Antibody Fv variants against a Rhizobium/Agrobacterium response regulator receiver protein

The starting design was an antibody Fv that sat mainly on loops of its target, a response regulator receiver protein from the Rhizobium/Agrobacterium group. All structures and shifts in binding described here were computed, and none was checked by experiment. Residues are numbered sequentially along each chain, without an antibody numbering scheme.

Target: MEKNNQNLFSGMRVLIVEDEYFLADETRRRLQDLGATVVGPAAKVSRALDLIAREHIDAAIIDVYLGDELAFAVADELEERGISFVFATGYDPSSMPGKYKRFALCVKPIELERVAVALSLCRPD

Starting design: VH: EVQLVESGGGLVQPGGSLRLSCAASGFTLSKYYMNWVRQAPGKGLEWVGQIQNKLNSSTTHYAESVKGRFTISRDDSKNSLYLQMNSLKTEDTAVYYCAREDGRPDGRIYWGQGTTVTVSS VL: DIVMTQTPLSLSVTPGQPASISCKSSQSRFKDNFKKYLNWVLQKPGQSPQRLIYEASNRDSGVPDRFSGSGSGTDFTLKISRVEAEDVGVYYCMQDLGLLTFGQGTKLEIK

This is the structural model for those sequences.
Amino acid sequence: MEKNNQNLFSGMRVLIVEDEYFLADETRRRLQDLGATVVGPAAKVSRALDLIAREHIDAAIIDVYLGDELAFAVADELEERGISFVFATGYDPSSMPGKYKRFALCVKPIELERVAVALSLCRPD
Amino acid sequence: EVQLVESGGGLVQPGGSLRLSCAASGFTLSKYYMNWVRQAPGKGLEWVGQIQNKLNSSTTHYAESVKGRFTISRDDSKNSLYLQMNSLKTEDTAVYYCAREDGRPDGRIYWGQGTTVTVSS
Amino acid sequence: DIVMTQTPLSLSVTPGQPASISCKSSQSRFKDNFKKYLNWVLQKPGQSPQRLIYEASNRDSGVPDRFSGSGSGTDFTLKISRVEAEDVGVYYCMQDLGLLTFGQGTKLEIK
């Protein structure tokens, strides 16, 4: 219960890719409370890719599993464009394929302070 | 060049303990997911366990056959991976490899030469 | 847990003849994407394993074109169009969609 993280995402445009409606909506509201502009949420890979193509995005939080599809095409596009992101996962972290194990994971339920740390830890170094 | 060199194998009695080491060179080990894979005599490759990179809190996972008996750890200052094996059984007899997952688009796995563990009374 | 089942487990081939190895995955979830994580690995006698094929059909650098991979869904095949003496060893299908899982291996021998 610390205070004073009200602006943790201030000025950032953050894409949410999540297929569970209530979770996506909760994450959106919490990001807005921390000063972010939310892009999406997108529940499908095709919608996420469309948003990435049309909107300015500073960072993204993407679920590995979007119902019956995997979000790795979204990760590829974000990486191609140099947009920082984290994967969210509600299951065994070992589910991450080897090709994407260089990226940060945030275990659900999403704690946005941890996401903010992970976004800075995603930088090459 | 990427190199992985396992050591610490030997002969041990059932119920005993042994610690394997994997010395890494040519890369920073803590940036990668690392695995232990074993091969019993005349048998196929069997995944043993994994440690995630430091970015993901070095979380470990184990095959059910070794869970509770084996522990994977990493010493970043020595760029080395370890496998602590306790309560060894005859079925743990194998060549043990450390293996690096690339985490890059081509998905290549880099293997060491292996170290032999024999569990026999 | 994902189970990878190879057939046959042993194969004896006259030099110059073709060989074919099948791999079936128990993972039906995401089957349309599974081929992206399907690999073929060869372990030659006395050597560490080496990758031959990644993403079900892409040959790794330096792998001869007599090796080809195919398949989709849960069913995958490695073919060697003309087996040579240097091809002896144990062939594994391996998946890296999650934790690494290996098939049982197929031992290829020269007749």

Heavy-chain Y33, N53 and E101 gathered around target K101, while heavy-chain L55 and N56 lay along target F103 to L105. Light-chain F30 rested on target Y65 and L70, light-chain Y37 and L97 met target P97, and light-chain E55 paired with target K99. Each variant was compared with its parent, the best design at that point.

Heavy-chain E101D, in CDR-H3, was strongly disfavored by the calculation. The glutamate had packed against target K101 and formed a salt bridge with it. Aspartate keeps the charge but is one methylene shorter, so it may have lacked the reach, although the variant could not be placed reliably enough to tell.

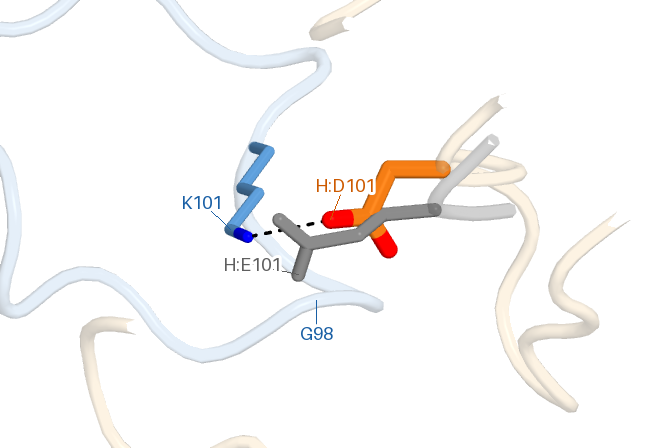
Heavy-chain E101D near target G98 and K101, with the old side chain in gray, the new one in orange and target residues in blue. Only one of the repeated predictions is pictured each time, with dashes for its possible hydrogen bonds; the text goes by what most predictions agree on, which may be fewer bonds.

Light-chain G98R, in CDR-L3, was predicted to impair binding. The glycine had only grazed target S94, S95, M96 and K101, and the arginine variant had no dependable pose. A long, charged side chain may have been hard to accommodate where the two loops approached each other.

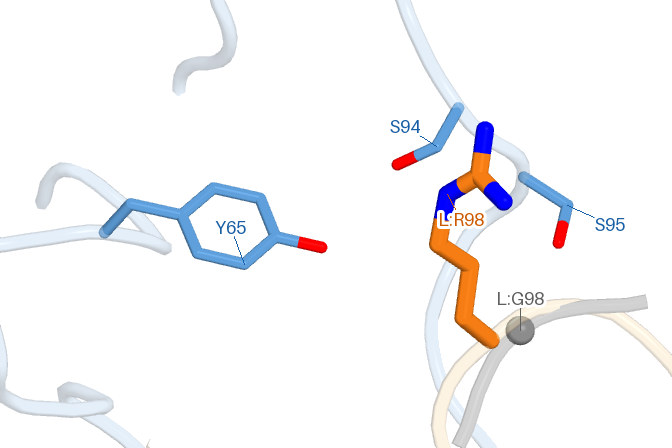
Light-chain G98R with target Y65, S94 and S95.

Heavy-chain N56E, in CDR-H2, underperformed badly in silico. The asparagine had hydrogen-bonded to the backbone of target F103 and L105 and leaned on L105. The new contacts were uncertain, but glutamate is longer and lacks the amide's hydrogen-bond donor, which probably made it a poor partner for that backbone.

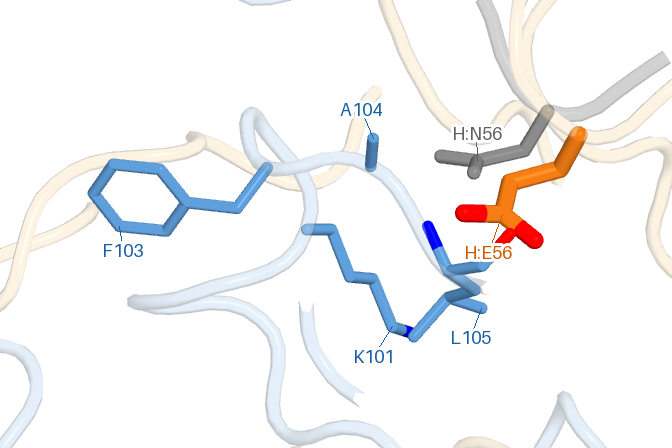
Heavy-chain N56E laid onto the parent's pose, with target K101, F103, A104 and L105.

Heavy-chain L55S and light-chain D96M, made together, were predicted to weaken binding greatly. The CDR-H2 leucine had covered target F103 and A104, and the CDR-L3 aspartate had shared a backbone hydrogen bond with target G98. Serine offers less nonpolar surface and methionine removes a charge, but no trustworthy complex emerged, and this variant could not separate their effects.

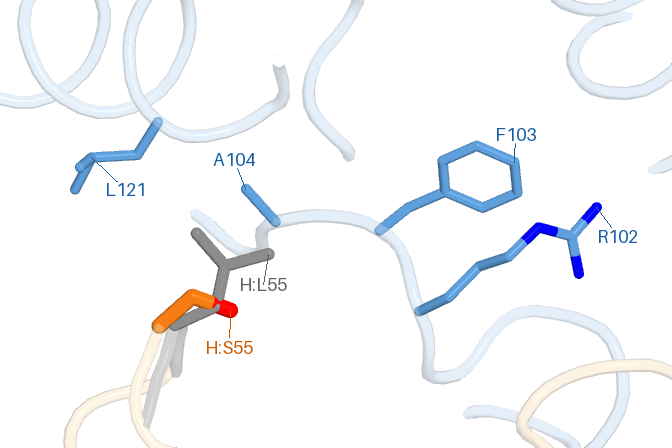
Heavy-chain L55S laid onto the parent's pose, with target R102, F103, A104 and L121.

The pairing of heavy-chain R104K with light-chain R29W was heavily disfavored by the calculation. The CDR-H3 arginine had sat near the like charge of target R102, a repulsion that lysine would not remove. The CDR-L1 arginine had only brushed target Y65 and Y91. The variant's placement was unclear, and these contacts did not explain so large a loss.

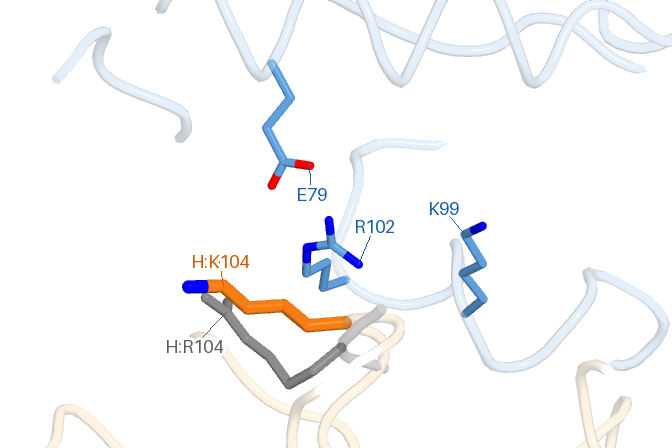
Heavy-chain R104K with target E79, K99 and R102.

Light-chain F30Y, in CDR-L1, underperformed the parent in silico. The phenylalanine had lain against target Y65 and L70, while the tyrosine's position remained in doubt. Its added hydroxyl may have been unwelcome on this largely nonpolar patch.

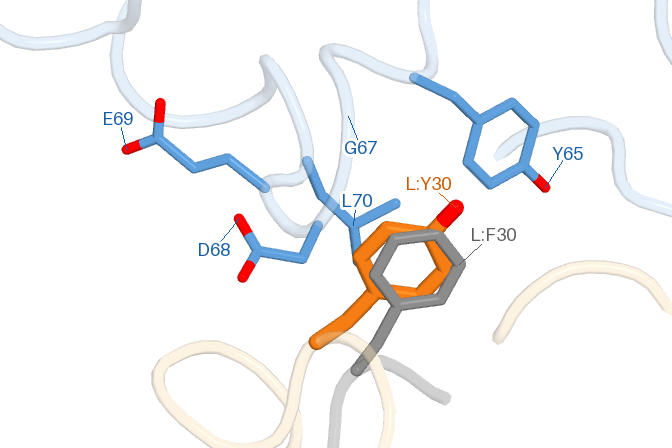
Light-chain F30Y with target Y65 and G67 to L70.

Heavy-chain L55W was predicted to impair binding severely. Leucine had fitted against target F103 and A104, whereas the tryptophan variant gave no convincing arrangement. Both residues are hydrophobic, so the size and rigid shape of the indole were the likelier problem.

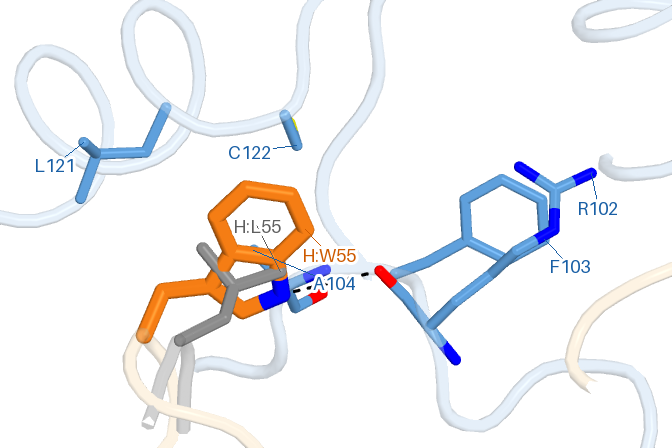
Heavy-chain L55W with target R102, F103, A104, L121 and C122.

Heavy-chain G107N and light-chain Y37N, made together, were favored by the calculation, and this variant became the parent. In CDR-H3, a glycine that had scarcely reached target K99 became an asparagine resting on target G98. In CDR-L1, the tyrosine's packing on target P97 gave way to a hydrogen bond to the backbone of target G98. Nearby, light-chain N33 reached target F72, and light-chain D96 gained packing on target G98 and a hydrogen bond from its backbone to target K101. Light-chain L99 lost its backbone bond to target S94. The target loop seemed to settle more closely between the chains, though neither change could be credited alone.

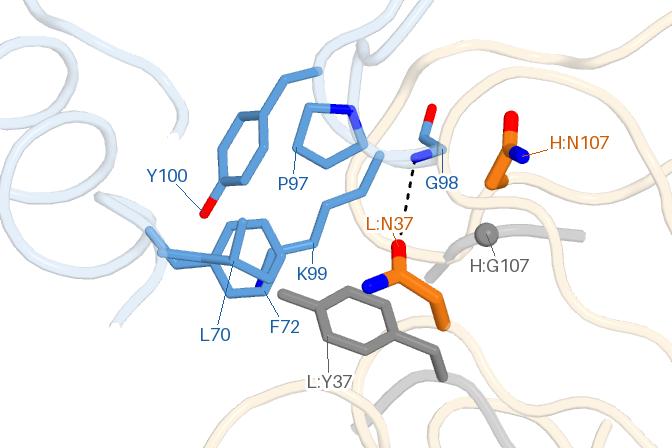
Light-chain Y37N and heavy-chain G107N with target L70, F72 and P97 to Y100.

On this new parent, light-chain D96L underperformed by a wide margin in silico. The aspartate had packed against target G98 and used its backbone to bond with target G98 and K101. Leucine could in principle make the same backbone bonds, so the aspartate side chain may have helped to shape the loop. No reliable pose was available to check this.

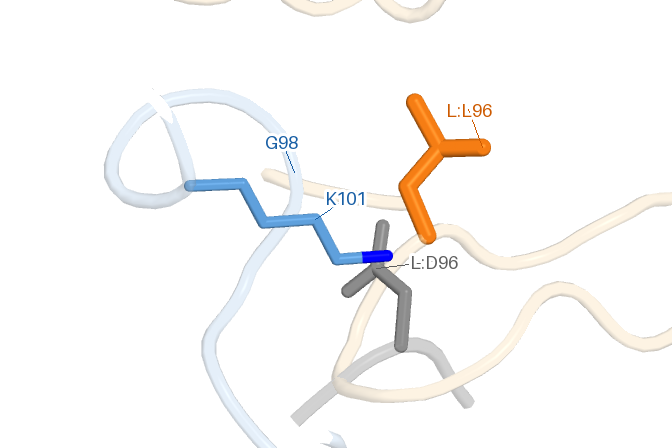
Light-chain D96L with target G98 and K101.

The calculation strongly disfavored light-chain G98T. In the current parent, the glycine backbone hydrogen-bonded to the backbone of target M96 and to target K101. The variant's contacts could not be assigned, but a branched side chain could have crowded that close approach or resisted a backbone conformation that glycine adopts easily.

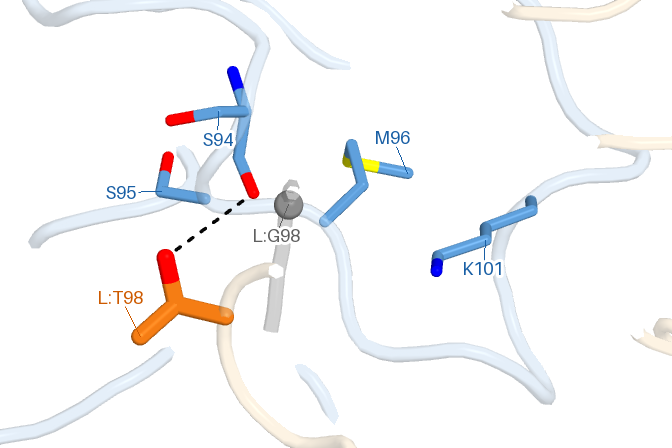
Light-chain G98T with target S94, S95, M96 and K101.

Light-chain D96N was predicted to impair binding greatly. Whether the aspartate's contacts with target G98 and K101 survived was unknown, because the modelled complex was unreliable. Asparagine is nearly the same size, so this result, alongside the leucine variant, suggested a need for the carboxylate itself. The parent's contacts did not show why.

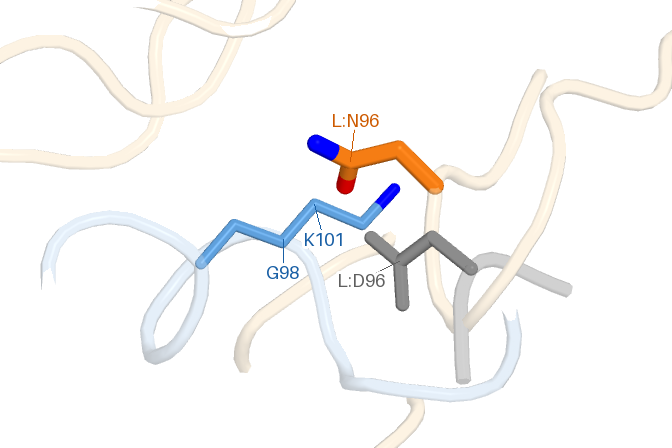
Light-chain D96N with target G98 and K101.

Light-chain L97W, in CDR-L3, outperformed the parent in silico and was carried forward. Leucine had packed only against target P97. Tryptophan kept that contact, extended over target F72 and S95, and hydrogen-bonded to the backbone of S95. Its broad ring and NH donor apparently suited a site that mixed nonpolar surface with exposed backbone, enough to offset the lost packing of light-chain N33 on target F72 and of light-chain D96 on target G98.

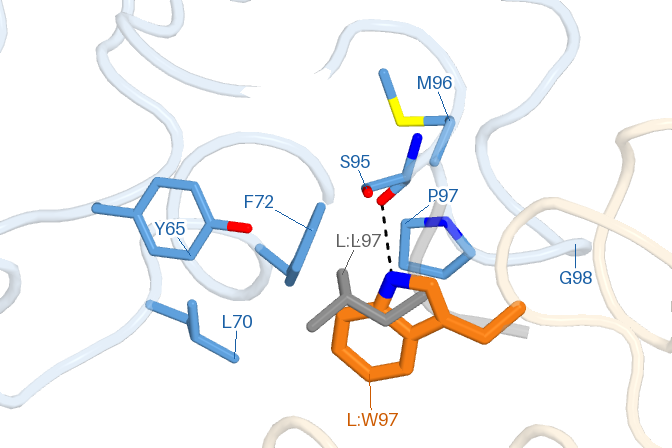
Light-chain L97W with target Y65, L70, F72 and S95 to G98.

Light-chain G98S fell far below the updated parent in silico. The glycine's hydrogen bonds to target M96 and K101 disappeared, and serine merely skimmed target S94 and S95. Light-chain D96 lost its bond to target K101, light-chain W97 left target F72, and heavy-chain G103 lost its bond to the backbone of target R102. New contacts from light-chain F30 to target E69 and from light-chain L99 to target S94 did not compensate. Taken with arginine and threonine, serine suggested that even a small side chain here disturbed the fit.

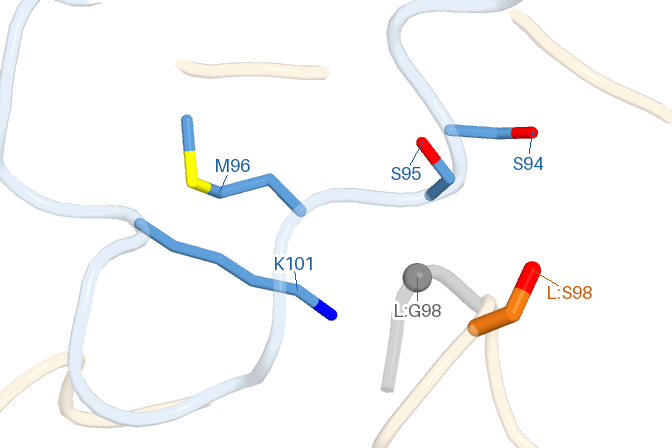
Light-chain G98S with target S94, S95, M96 and K101.

Heavy-chain L55S, this time alone, was sharply disfavored by the calculation. In this parent the leucine lay against target F103, A104 and A118, with its backbone bonded to target R114. Serine made only glancing contact with target L105. Heavy-chain N56 and G103 lost bonds to the backbone of target F103 and R102, respectively, and light-chain W97 parted from target F72, although other contacts formed, including heavy-chain N56 against target L105. Since tryptophan had also fared poorly at heavy-chain position 55, the site appeared to need a medium-sized hydrophobic residue.

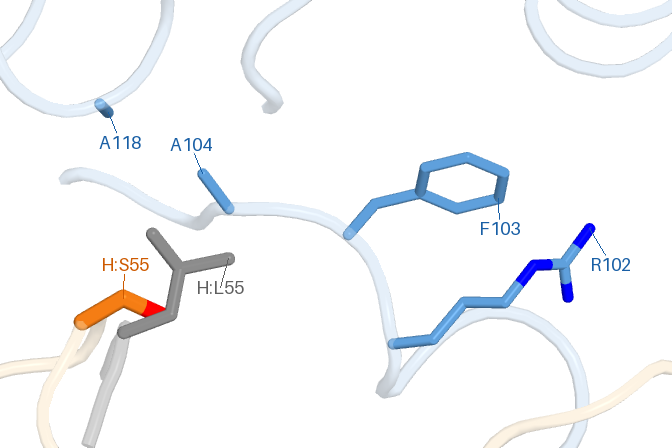
Heavy-chain L55S with target R102, F103, A104 and A118.

Heavy-chain S57L, in CDR-H2, was predicted to improve binding and was kept. Serine had hardly reached R114, on a target helix, whereas leucine packed against it. Arginine has a nonpolar stretch below its charged tip, which plausibly gave the longer, hydrophobic side chain a surface to rest on.

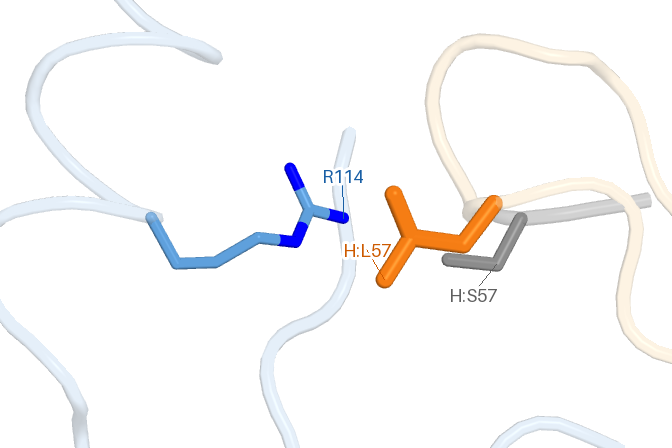
Heavy-chain S57L with target R114.

The best design overall carried heavy-chain S57L and G107N with light-chain Y37N and L97W. It far outperformed the starting design in silico, and its interface was predicted with confidence.

Final design: VH: EVQLVESGGGLVQPGGSLRLSCAASGFTLSKYYMNWVRQAPGKGLEWVGQIQNKLNLSTTHYAESVKGRFTISRDDSKNSLYLQMNSLKTEDTAVYYCAREDGRPDNRIYWGQGTTVTVSS VL: DIVMTQTPLSLSVTPGQPASISCKSSQSRFKDNFKKNLNWVLQKPGQSPQRLIYEASNRDSGVPDRFSGSGSGTDFTLKISRVEAEDVGVYYCMQDWGLLTFGQGTKLEIK

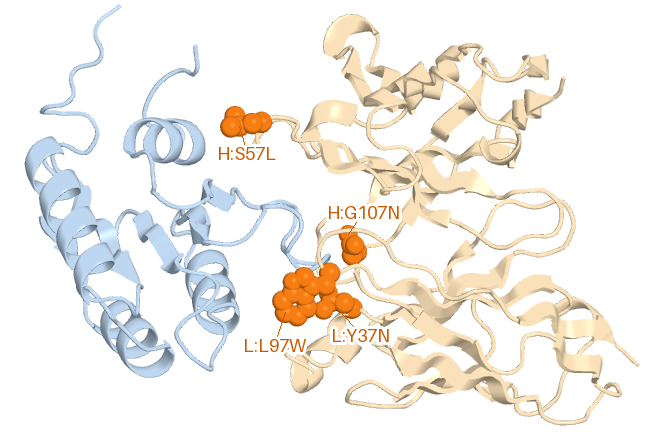
The whole final complex, with the target in pale blue, the binder in pale orange and side chains that differ from the start as orange spheres.

The predictions favored a binder that followed the target's backbone closely from S94 to L105 and added hydrophobic packing on either side. At the center, they preferred glutamate at heavy-chain 101 to reach target K101, aspartate at light-chain 96, and glycine at light-chain 98, where the backbones met. Asparagine suited heavy-chain 56, beside the backbone of target F103 and L105. Asparagines at heavy-chain 107 and light-chain 37 were favored as a pair around target G98.

On the flanks, the calculation favored tryptophan at light-chain 97 over target F72 and P97, phenylalanine at light-chain 30 on target Y65 and L70, and leucines at heavy-chain 55 and 57 against target F103, A104 and the helix bearing R114. The changes it argued against were shortening heavy-chain E101, putting glutamate in place of heavy-chain N56, making heavy-chain L55 much smaller or larger, neutralizing light-chain D96, adding a hydroxyl to light-chain F30, and giving light-chain G98 a side chain.